# Substitutions in a minibinder against the endopeptidase HyCI

The target is hydrogenase 3 maturation endopeptidase HyCI from a Thermoprotei archaeon.

Target sequence: MERCMEDSCYRKGGIRTIDLAESIENSIELPLTIIGLGNELKGDDGVGVYIARKLRSLGHSSVIVAGISIENHVYRVLEFDPRTVILIDAIEAGLEPGSIVLGDVKNVVHEFVPITTHTIPLPLIIRIVERELGHSVKWLLLGIQVGSTTIGEPISEDVKESADIVIKILHGILKKLFSNS

Starting binder sequence: MKPKAVLYIYIPSKDPEKAIEKLIELLEKKGLKVKVRDVDDSGVSIEEIFRKRKGRRIKILLQVENENGKTYNVKIYAPPDKGLFLKIELED

Folding the sequences together gives this model.
Amino acid sequence: MERCMEDSCYRKGGIRTIDLAESIENSIELPLTIIGLGNELKGDDGVGVYIARKLRSLGHSSVIVAGISIENHVYRVLEFDPRTVILIDAIEAGLEPGSIVLGDVKNVVHEFVPITTHTIPLPLIIRIVERELGHSVKWLLLGIQVGSTTIGEPISEDVKESADIVIKILHGILKKLFSNS
Amino acid sequence: MKPKAVLYIYIPSKDPEKAIEKLIELLEKKGLKVKVRDVDDSGVSIEEIFRKRKGRRIKILLQVENENGKTYNVKIYAPPDKGLFLKIELED
Repeated sequence: MERCMEDSCYRKGGIRTIDLAESIENSIELPLTIIGLGNELKGDDGVGVYIARKLRSLGHSSVIVAGISIENHVYRVLEFDPRTVILIDAIEAGLEPGSIVLGDVKNVVHEFVPITTHTIPLPLIIRIVERELGHSVKWLLLGIQVGSTTIGEPISEDVKESADIVIKILHGILKKLFSNS
Repeated sequence: MKPKAVLYIYIPSKDPEKAIEKLIELLEKKGLKVKVRDVDDSGVSIEEIFRKRKGRRIKILLQVENENGKTYNVKIYAPPDKGLFLKIELED
């Protein structure tokens, strides 16, 4: 891992794939639930749903396609009884399109990244889930900076490239975790 | 065990120097105070860091202070041909 982050790995594999995968793996506690948020009809705004649908098509039943209404899927989160929830959503933070943000929702994300445009107040959802589970959960935002959210347009090239990277990483993590159980 | 970073950011960019300048502007627009440090030579400018390390991996430290006086270290890694990877850690 460290050797792959030296200059030779950077020239060959690119920093974004290796560093991002390591950051995600080091941030999670099992079991893991992934929730895709967004509106597929509005260009890049659908990226979270796009990623979640792809992960489900690859066989990962712990992935929830929540669309624009996370509150309607609380019961499924409770069924998985996770220690980590990753929220995948489009963000508007003024970054280059396709920028990827990973951070703990409860702590400092708000200072550097605006709240996503699709969620009901996350503090309420977090309280409900943790109360019903009887334990705390680590809530991570995996946000992707939009380029265009025009109704009827497909996901833009920059955002789709980042989405495909995220899919590869999460697919690999999910496969490793389940094959080792 | 050492605490993990509180935020990770990847920024795709063909021009890492410009991307860092835009990032600093974005942070200042949000009301954050930003000081540029070089991991090796504190107190240098972004232009000077890129000039001294042309063709090599760039490591930059930003010290960022919010409205409440809380301070963060933003470690920026800029390989020569790829975008930026940022680790944001609480200072203390």

All structures and binding effects described here come from computation rather than experiment.

## L7W

Q: What does L7W, in the binder's first strand, do to the starting design?

A: Predicted binding is about unchanged. Leu7 rests against the target's Val101 and Phe112. Tryptophan gives up Phe112 but spreads across target residues including Val101, Val109 and Val113, and hydrogen-bonds to the backbone of Asn107. The wider footprint brings no clear advantage, so the starting design remains the current lead.

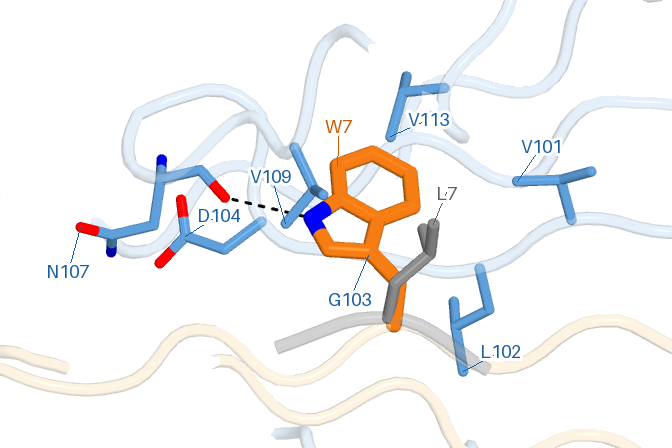
L7W, with the old side chain in gray, the new one in orange and target residues, including Val101, Asn107 and Val109, in blue. The close-ups each come from a single predicted structure, whose polar contacts are dashed; the text counts only contacts that most of the models share.

## D81N

Q: How does removing a loop charge with D81N affect the binder?

A: The substitution is computed to be roughly neutral and is not kept. Asp81 only grazes the target's Tyr10, and asparagine finds no lasting partner, which suggests a peripheral position.

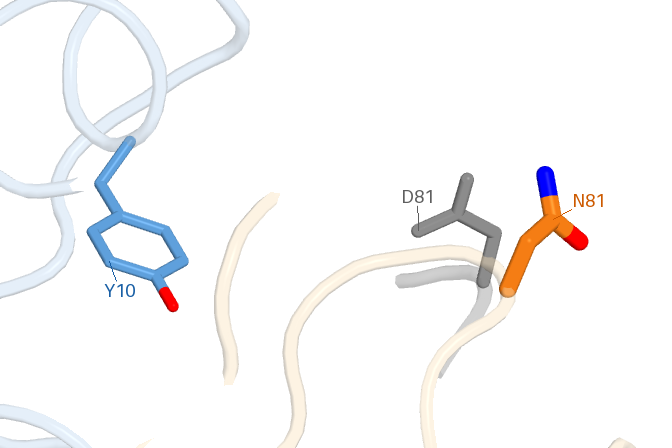
D81N beside the target's Tyr10.

## K30R

Q: What follows from K30R in the first helix?

A: Predicted binding is stronger, and this candidate becomes the current lead. Lys30 hardly reaches the target, whereas arginine hydrogen-bonds to the target backbone at Ala93, Glu111 and Phe112 and lies against Pro114. The charge is the same, so the likely advantage is the guanidinium group, which can donate hydrogen bonds in several directions. Elsewhere, binder Leu7 gains contact with target Val113, while binder Tyr72 loses its hydrogen bond to Glu111.

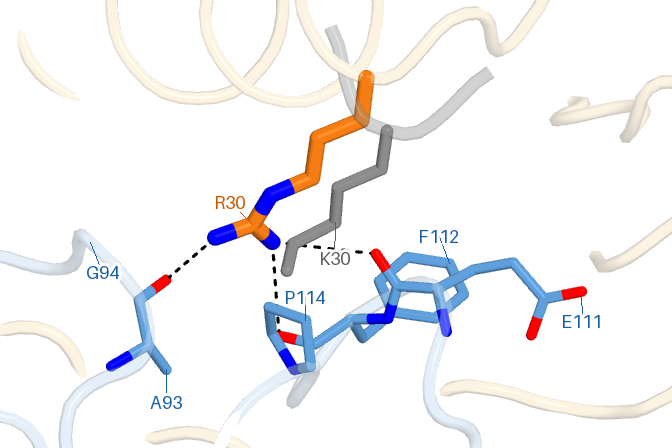
K30R with target Ala93, Glu111, Phe112 and Pro114.

## Y10R

Q: How does the current lead respond to Y10R in the first strand?

A: Predicted binding is much weaker, so tyrosine stays. Binder Tyr10 pairs its backbone with target Ile100 and touches both Ile100 and Arg16. Arginine preserves the Ile100 contacts, but the binder shifts: its Leu7 leaves target Val101 and Val113, and its Tyr8 no longer rests on Leu102. The aromatic ring may help seat the whole strand.

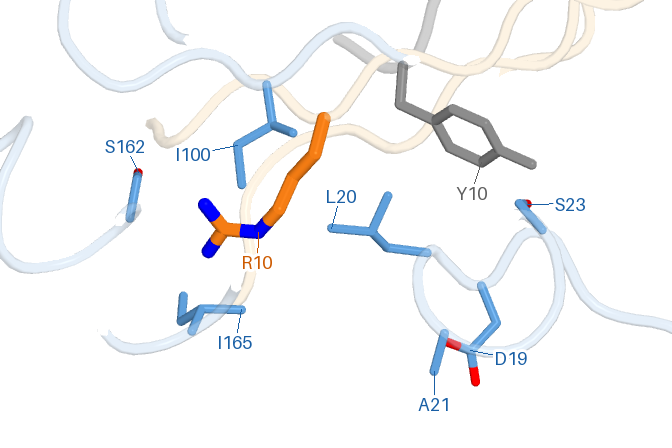
Y10R with target residues including Leu20, Ile100 and Ile165.

## Y10N+I11Q+F85K

Q: What is the effect of Y10N+I11Q+F85K, in the first and fifth strands?

A: The combination is computed to be strongly unfavorable and is dropped. In the current lead, Tyr10, Ile11 and Phe85 meet target Ile100, Glu96 and Asp19, respectively. The candidate cannot be placed reliably on the target, so its contacts are unknown. Lost nonpolar surface is a plausible cause, though no single substitution can be blamed.

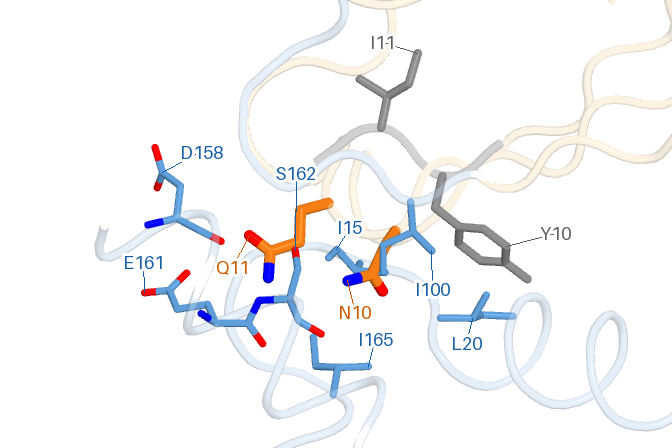
Y10N and I11Q laid onto the earlier design's pose, with target residues including Leu20, Ile100 and Ile165.

## K22N

Q: What happens with K22N in the first helix?

A: It is predicted to boost binding and joins K30R in the current lead. Lys22 forms a salt bridge with target Glu96, which the shorter, neutral asparagine only brushes. The contacts do not explain the gain, but the case shows that a modelled salt bridge is not always worth keeping.

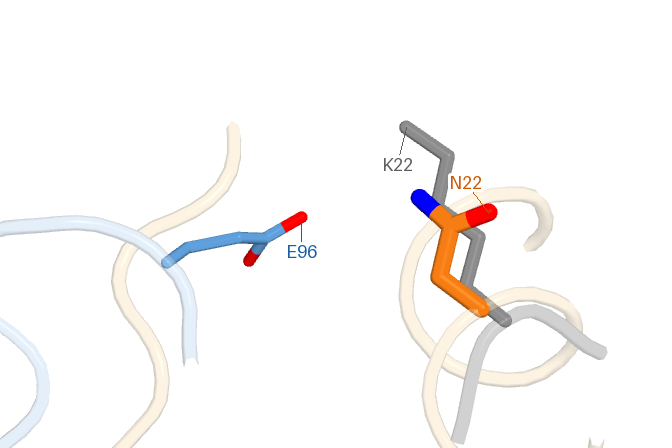
K22N beside target Glu96.

## Y10R with Asn22 in place

Q: How does Y10R fare now that the binder carries K22N?

A: Predicted binding is again sharply reduced, and the candidate is set aside. Arginine retains tyrosine's backbone pairing with target Ile100, yet the binder moves. Its Leu7 trades target Val101 for Val108, and target Phe112 loses binder Leu27 while picking up Ile9. Backbone pairing alone seems insufficient to hold the original arrangement.

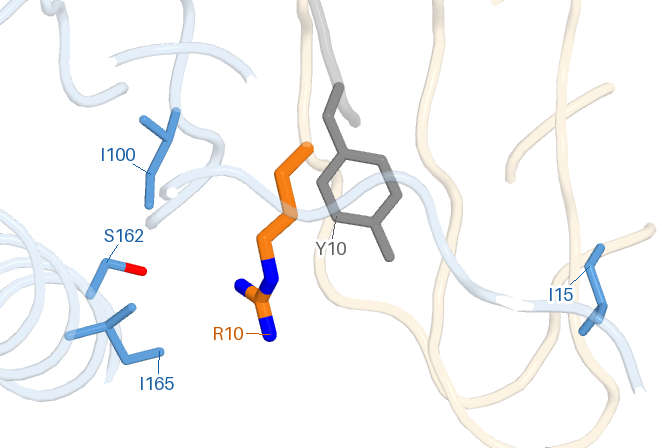
Y10R with target Ile15, Ile100, Ser162 and Ile165.

## P79K

Q: What comes of putting lysine in a loop with P79K?

A: Predicted binding stays about level, and proline is retained. Pro79 has no stable target contact in the current lead, and lysine merely skims target Ile15, a nonpolar residue with little to offer its charge.

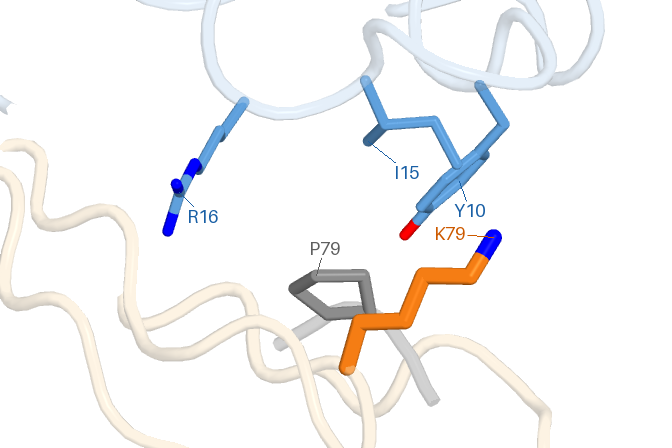
P79K with the target's Tyr10, Ile15 and Arg16.

## Y10R+V39E+R56E

Q: What about Y10R+V39E+R56E, which also alters the second strand and a loop?

A: This set is predicted to diminish binding greatly and is not adopted. Binder positions 39 and 56 make no persistent target contact before or after. Arg10 keeps the backbone hydrogen bond to target Ile100 but loses tyrosine's packing there, and binder Val6 and Val64 part from target Val109 and Phe112. Given its effect alone, Y10R is the likeliest cause.

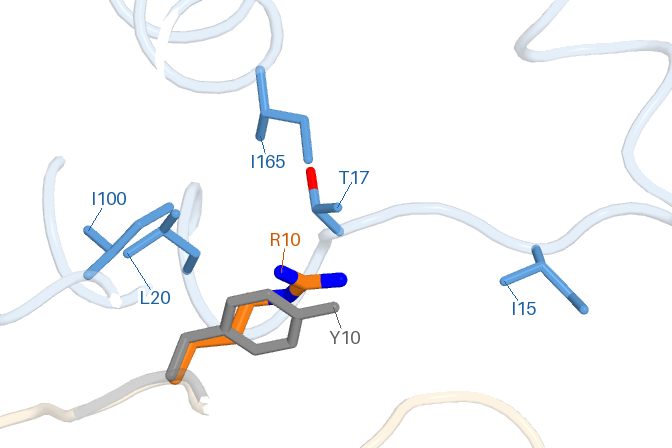
Y10R with target residues including Ile15, Leu20 and Ile100.

## L26M+R30I+K82R

Q: Where does L26M+R30I+K82R, in the first helix and a loop, leave the binder?

A: Predicted binding is far weaker, so the current lead stands. Isoleucine's side chain cannot reproduce Arg30's hydrogen bond to the backbone of target Ala93, and the contact with Pro114 also goes. Met26 exchanges leucine's fit against target Gly94 for glancing contacts, while Arg82 only just reaches target Gly14 and Ile15. Losing Arg30 probably matters, but this candidate does not isolate it.

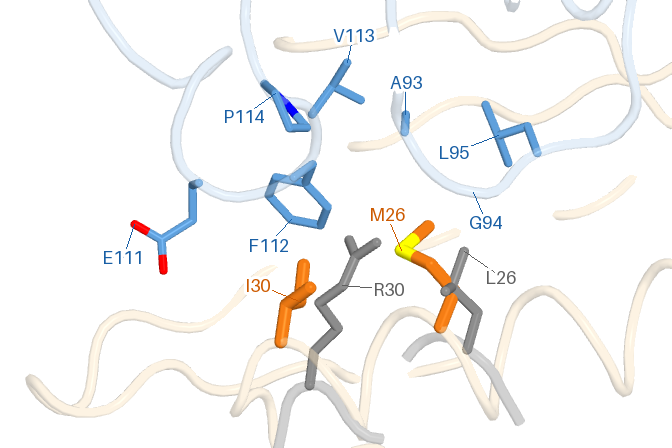
R30I and L26M with target residues including Ala93, Gly94, Phe112 and Pro114.

## L26F

Q: What does an aromatic ring in the first helix, L26F, bring?

A: The substitution is computed to be highly unfavorable, and leucine stays. Leu26 sits against target Gly94. Phenylalanine covers Ala93 as well, and binder Arg30 loses its hydrogen bond to that residue. Binder Val6 and Leu32 also lose contacts. The ring may crowd the backbone site that arginine uses.

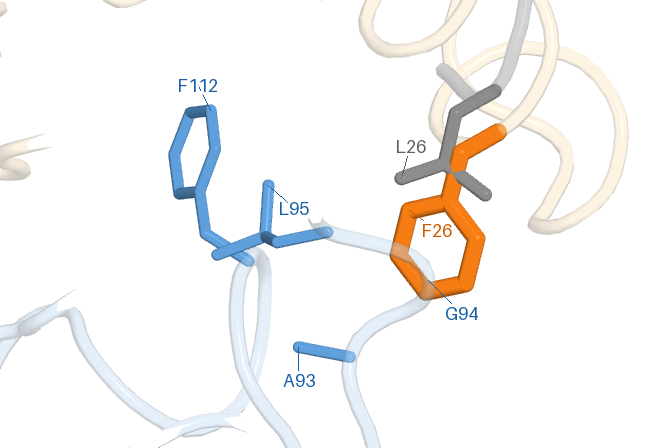
L26F with target Ala93, Gly94, Leu95 and Phe112.

## L7W+I9R+P79Q

Q: How does L7W+I9R+P79Q, in the first strand and a loop, compare with the current lead?

A: Predicted binding is greatly reduced, and the candidate is discarded. Leu7 and Ile9 both touch target Val101 beforehand, but no dependable bound arrangement emerges afterward. Since L7W and a different substitution at position 79 are each near neutral in earlier candidates, suspicion falls on I9R, which would put a charge against a nonpolar side chain.

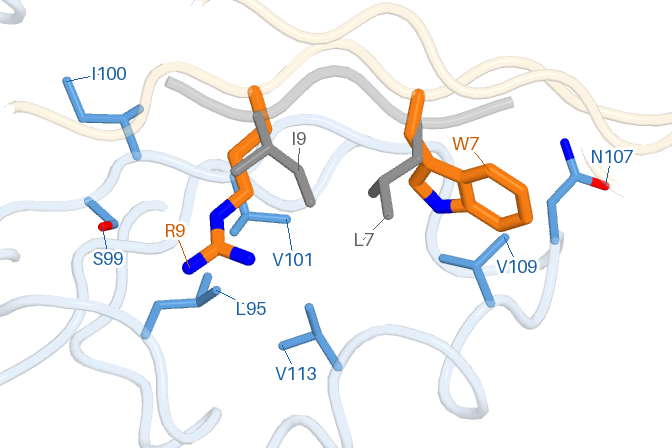
L7W and I9R laid onto the earlier design's pose, with target residues including Leu95, Val101 and Val113.

## A19S+R57L+N66S

Q: What results from A19S+R57L+N66S, spread over the first helix, a loop and the third strand?

A: Predicted binding is improved, and all three enter the current lead. Ala19 scarcely meets target Glu96, whereas serine, with its added hydroxyl, hydrogen-bonds to it. Ser66 gives up Asn66's hydrogen bond to target Glu111, and position 57 has no consistent target contact in either form. The new bond could explain the gain, but the three effects cannot be separated.

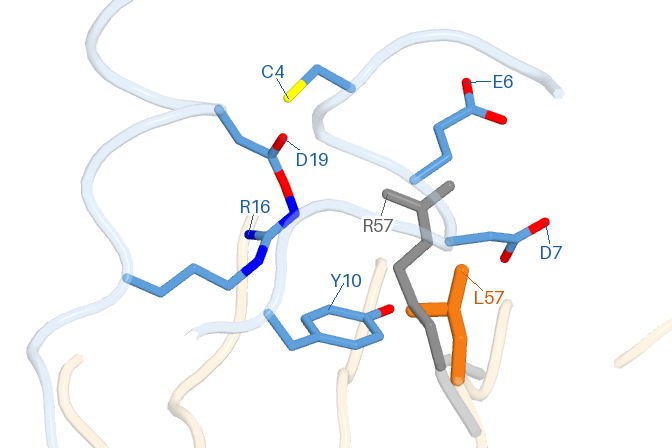
R57L with target residues including Glu6, Asp7, Tyr10 and Arg16.

## N68D

Q: What does adding a negative charge to a loop with N68D do?

A: Predicted binding is essentially unchanged, and asparagine is kept. Asn68 lightly touches target Glu111, so aspartate brings like charges close together. Solvent exposure or loop flexibility may soften the repulsion. Binder Leu7 also gains contact with target Phe112.

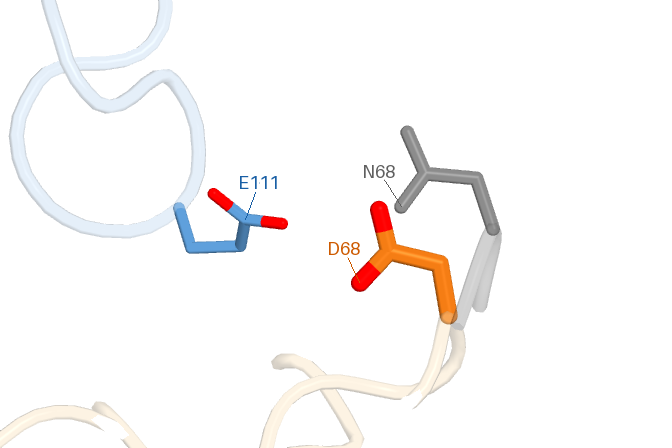
N68D beside target Glu111.

## Y77F

Q: How does removing a hydroxyl from the fourth strand with Y77F play out?

A: It is computed to be about neutral and is not carried forward. Tyr77 leans on target Glu6, while phenylalanine has no regular partner, suggesting that this contact contributes little.

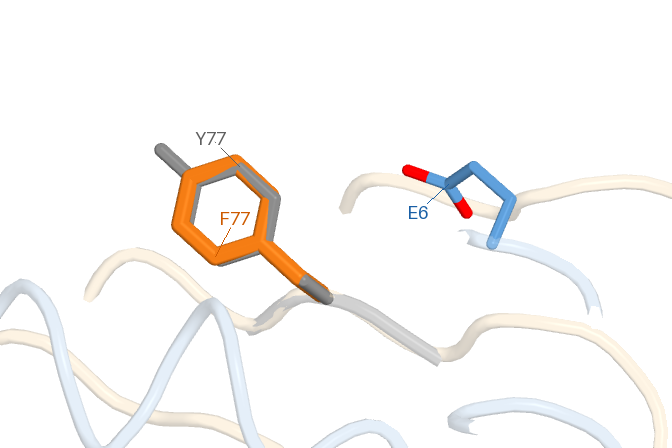
Y77F beside target Glu6.

## The final design

The best design carries A19S+K22N+K30R+R57L+N66S, and its predicted binding is much stronger than that of the starting design, with a confidently modelled interface.

Final binder sequence: MKPKAVLYIYIPSKDPEKSIENLIELLEKRGLKVKVRDVDDSGVSIEEIFRKRKGRLIKILLQVESENGKTYNVKIYAPPDKGLFLKIELED

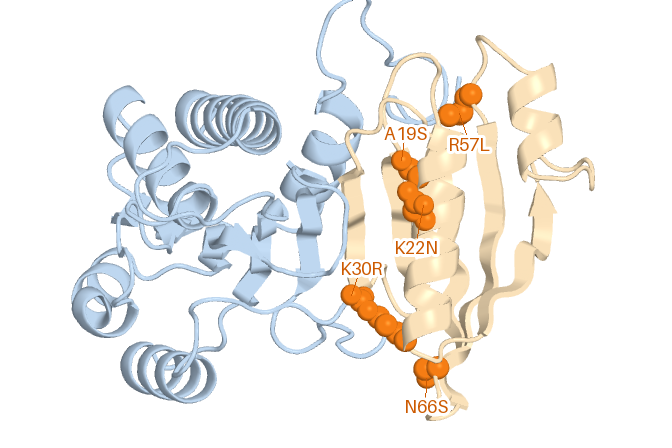
The final complex, with the target in pale blue, the binder in pale orange and side chains that differ from the start as orange spheres.

## What this target wants from a binder

The predictions favor a first strand that pairs through the backbones of Tyr8 and Tyr10 with target Leu102 and Ile100. They support tyrosine at binder position 10 and nonpolar side chains at 7 and 9, over target Val101. Binder Leu27, Leu32, Val64, Val74 and Ile88 form a hydrophobic pocket for target Phe112, although no candidate varies them.

On the binder's first helix, the predictions favor arginine at 30 to reach the target backbone at Ala93 and Phe112, leucine at 26 against target Gly94, and asparagine over lysine at 22. Serine at 19 offers a hydrogen bond to target Glu96, though its support comes only from a combined candidate.

The predictions argue against arginine at binder position 10, phenylalanine at 26 and, less certainly, charged or polar replacements for Ile9, Ile11 and Phe85 or a nonpolar one for Arg30. The single substitutions at binder positions 68, 77, 79 and 81 leave predicted binding about the same.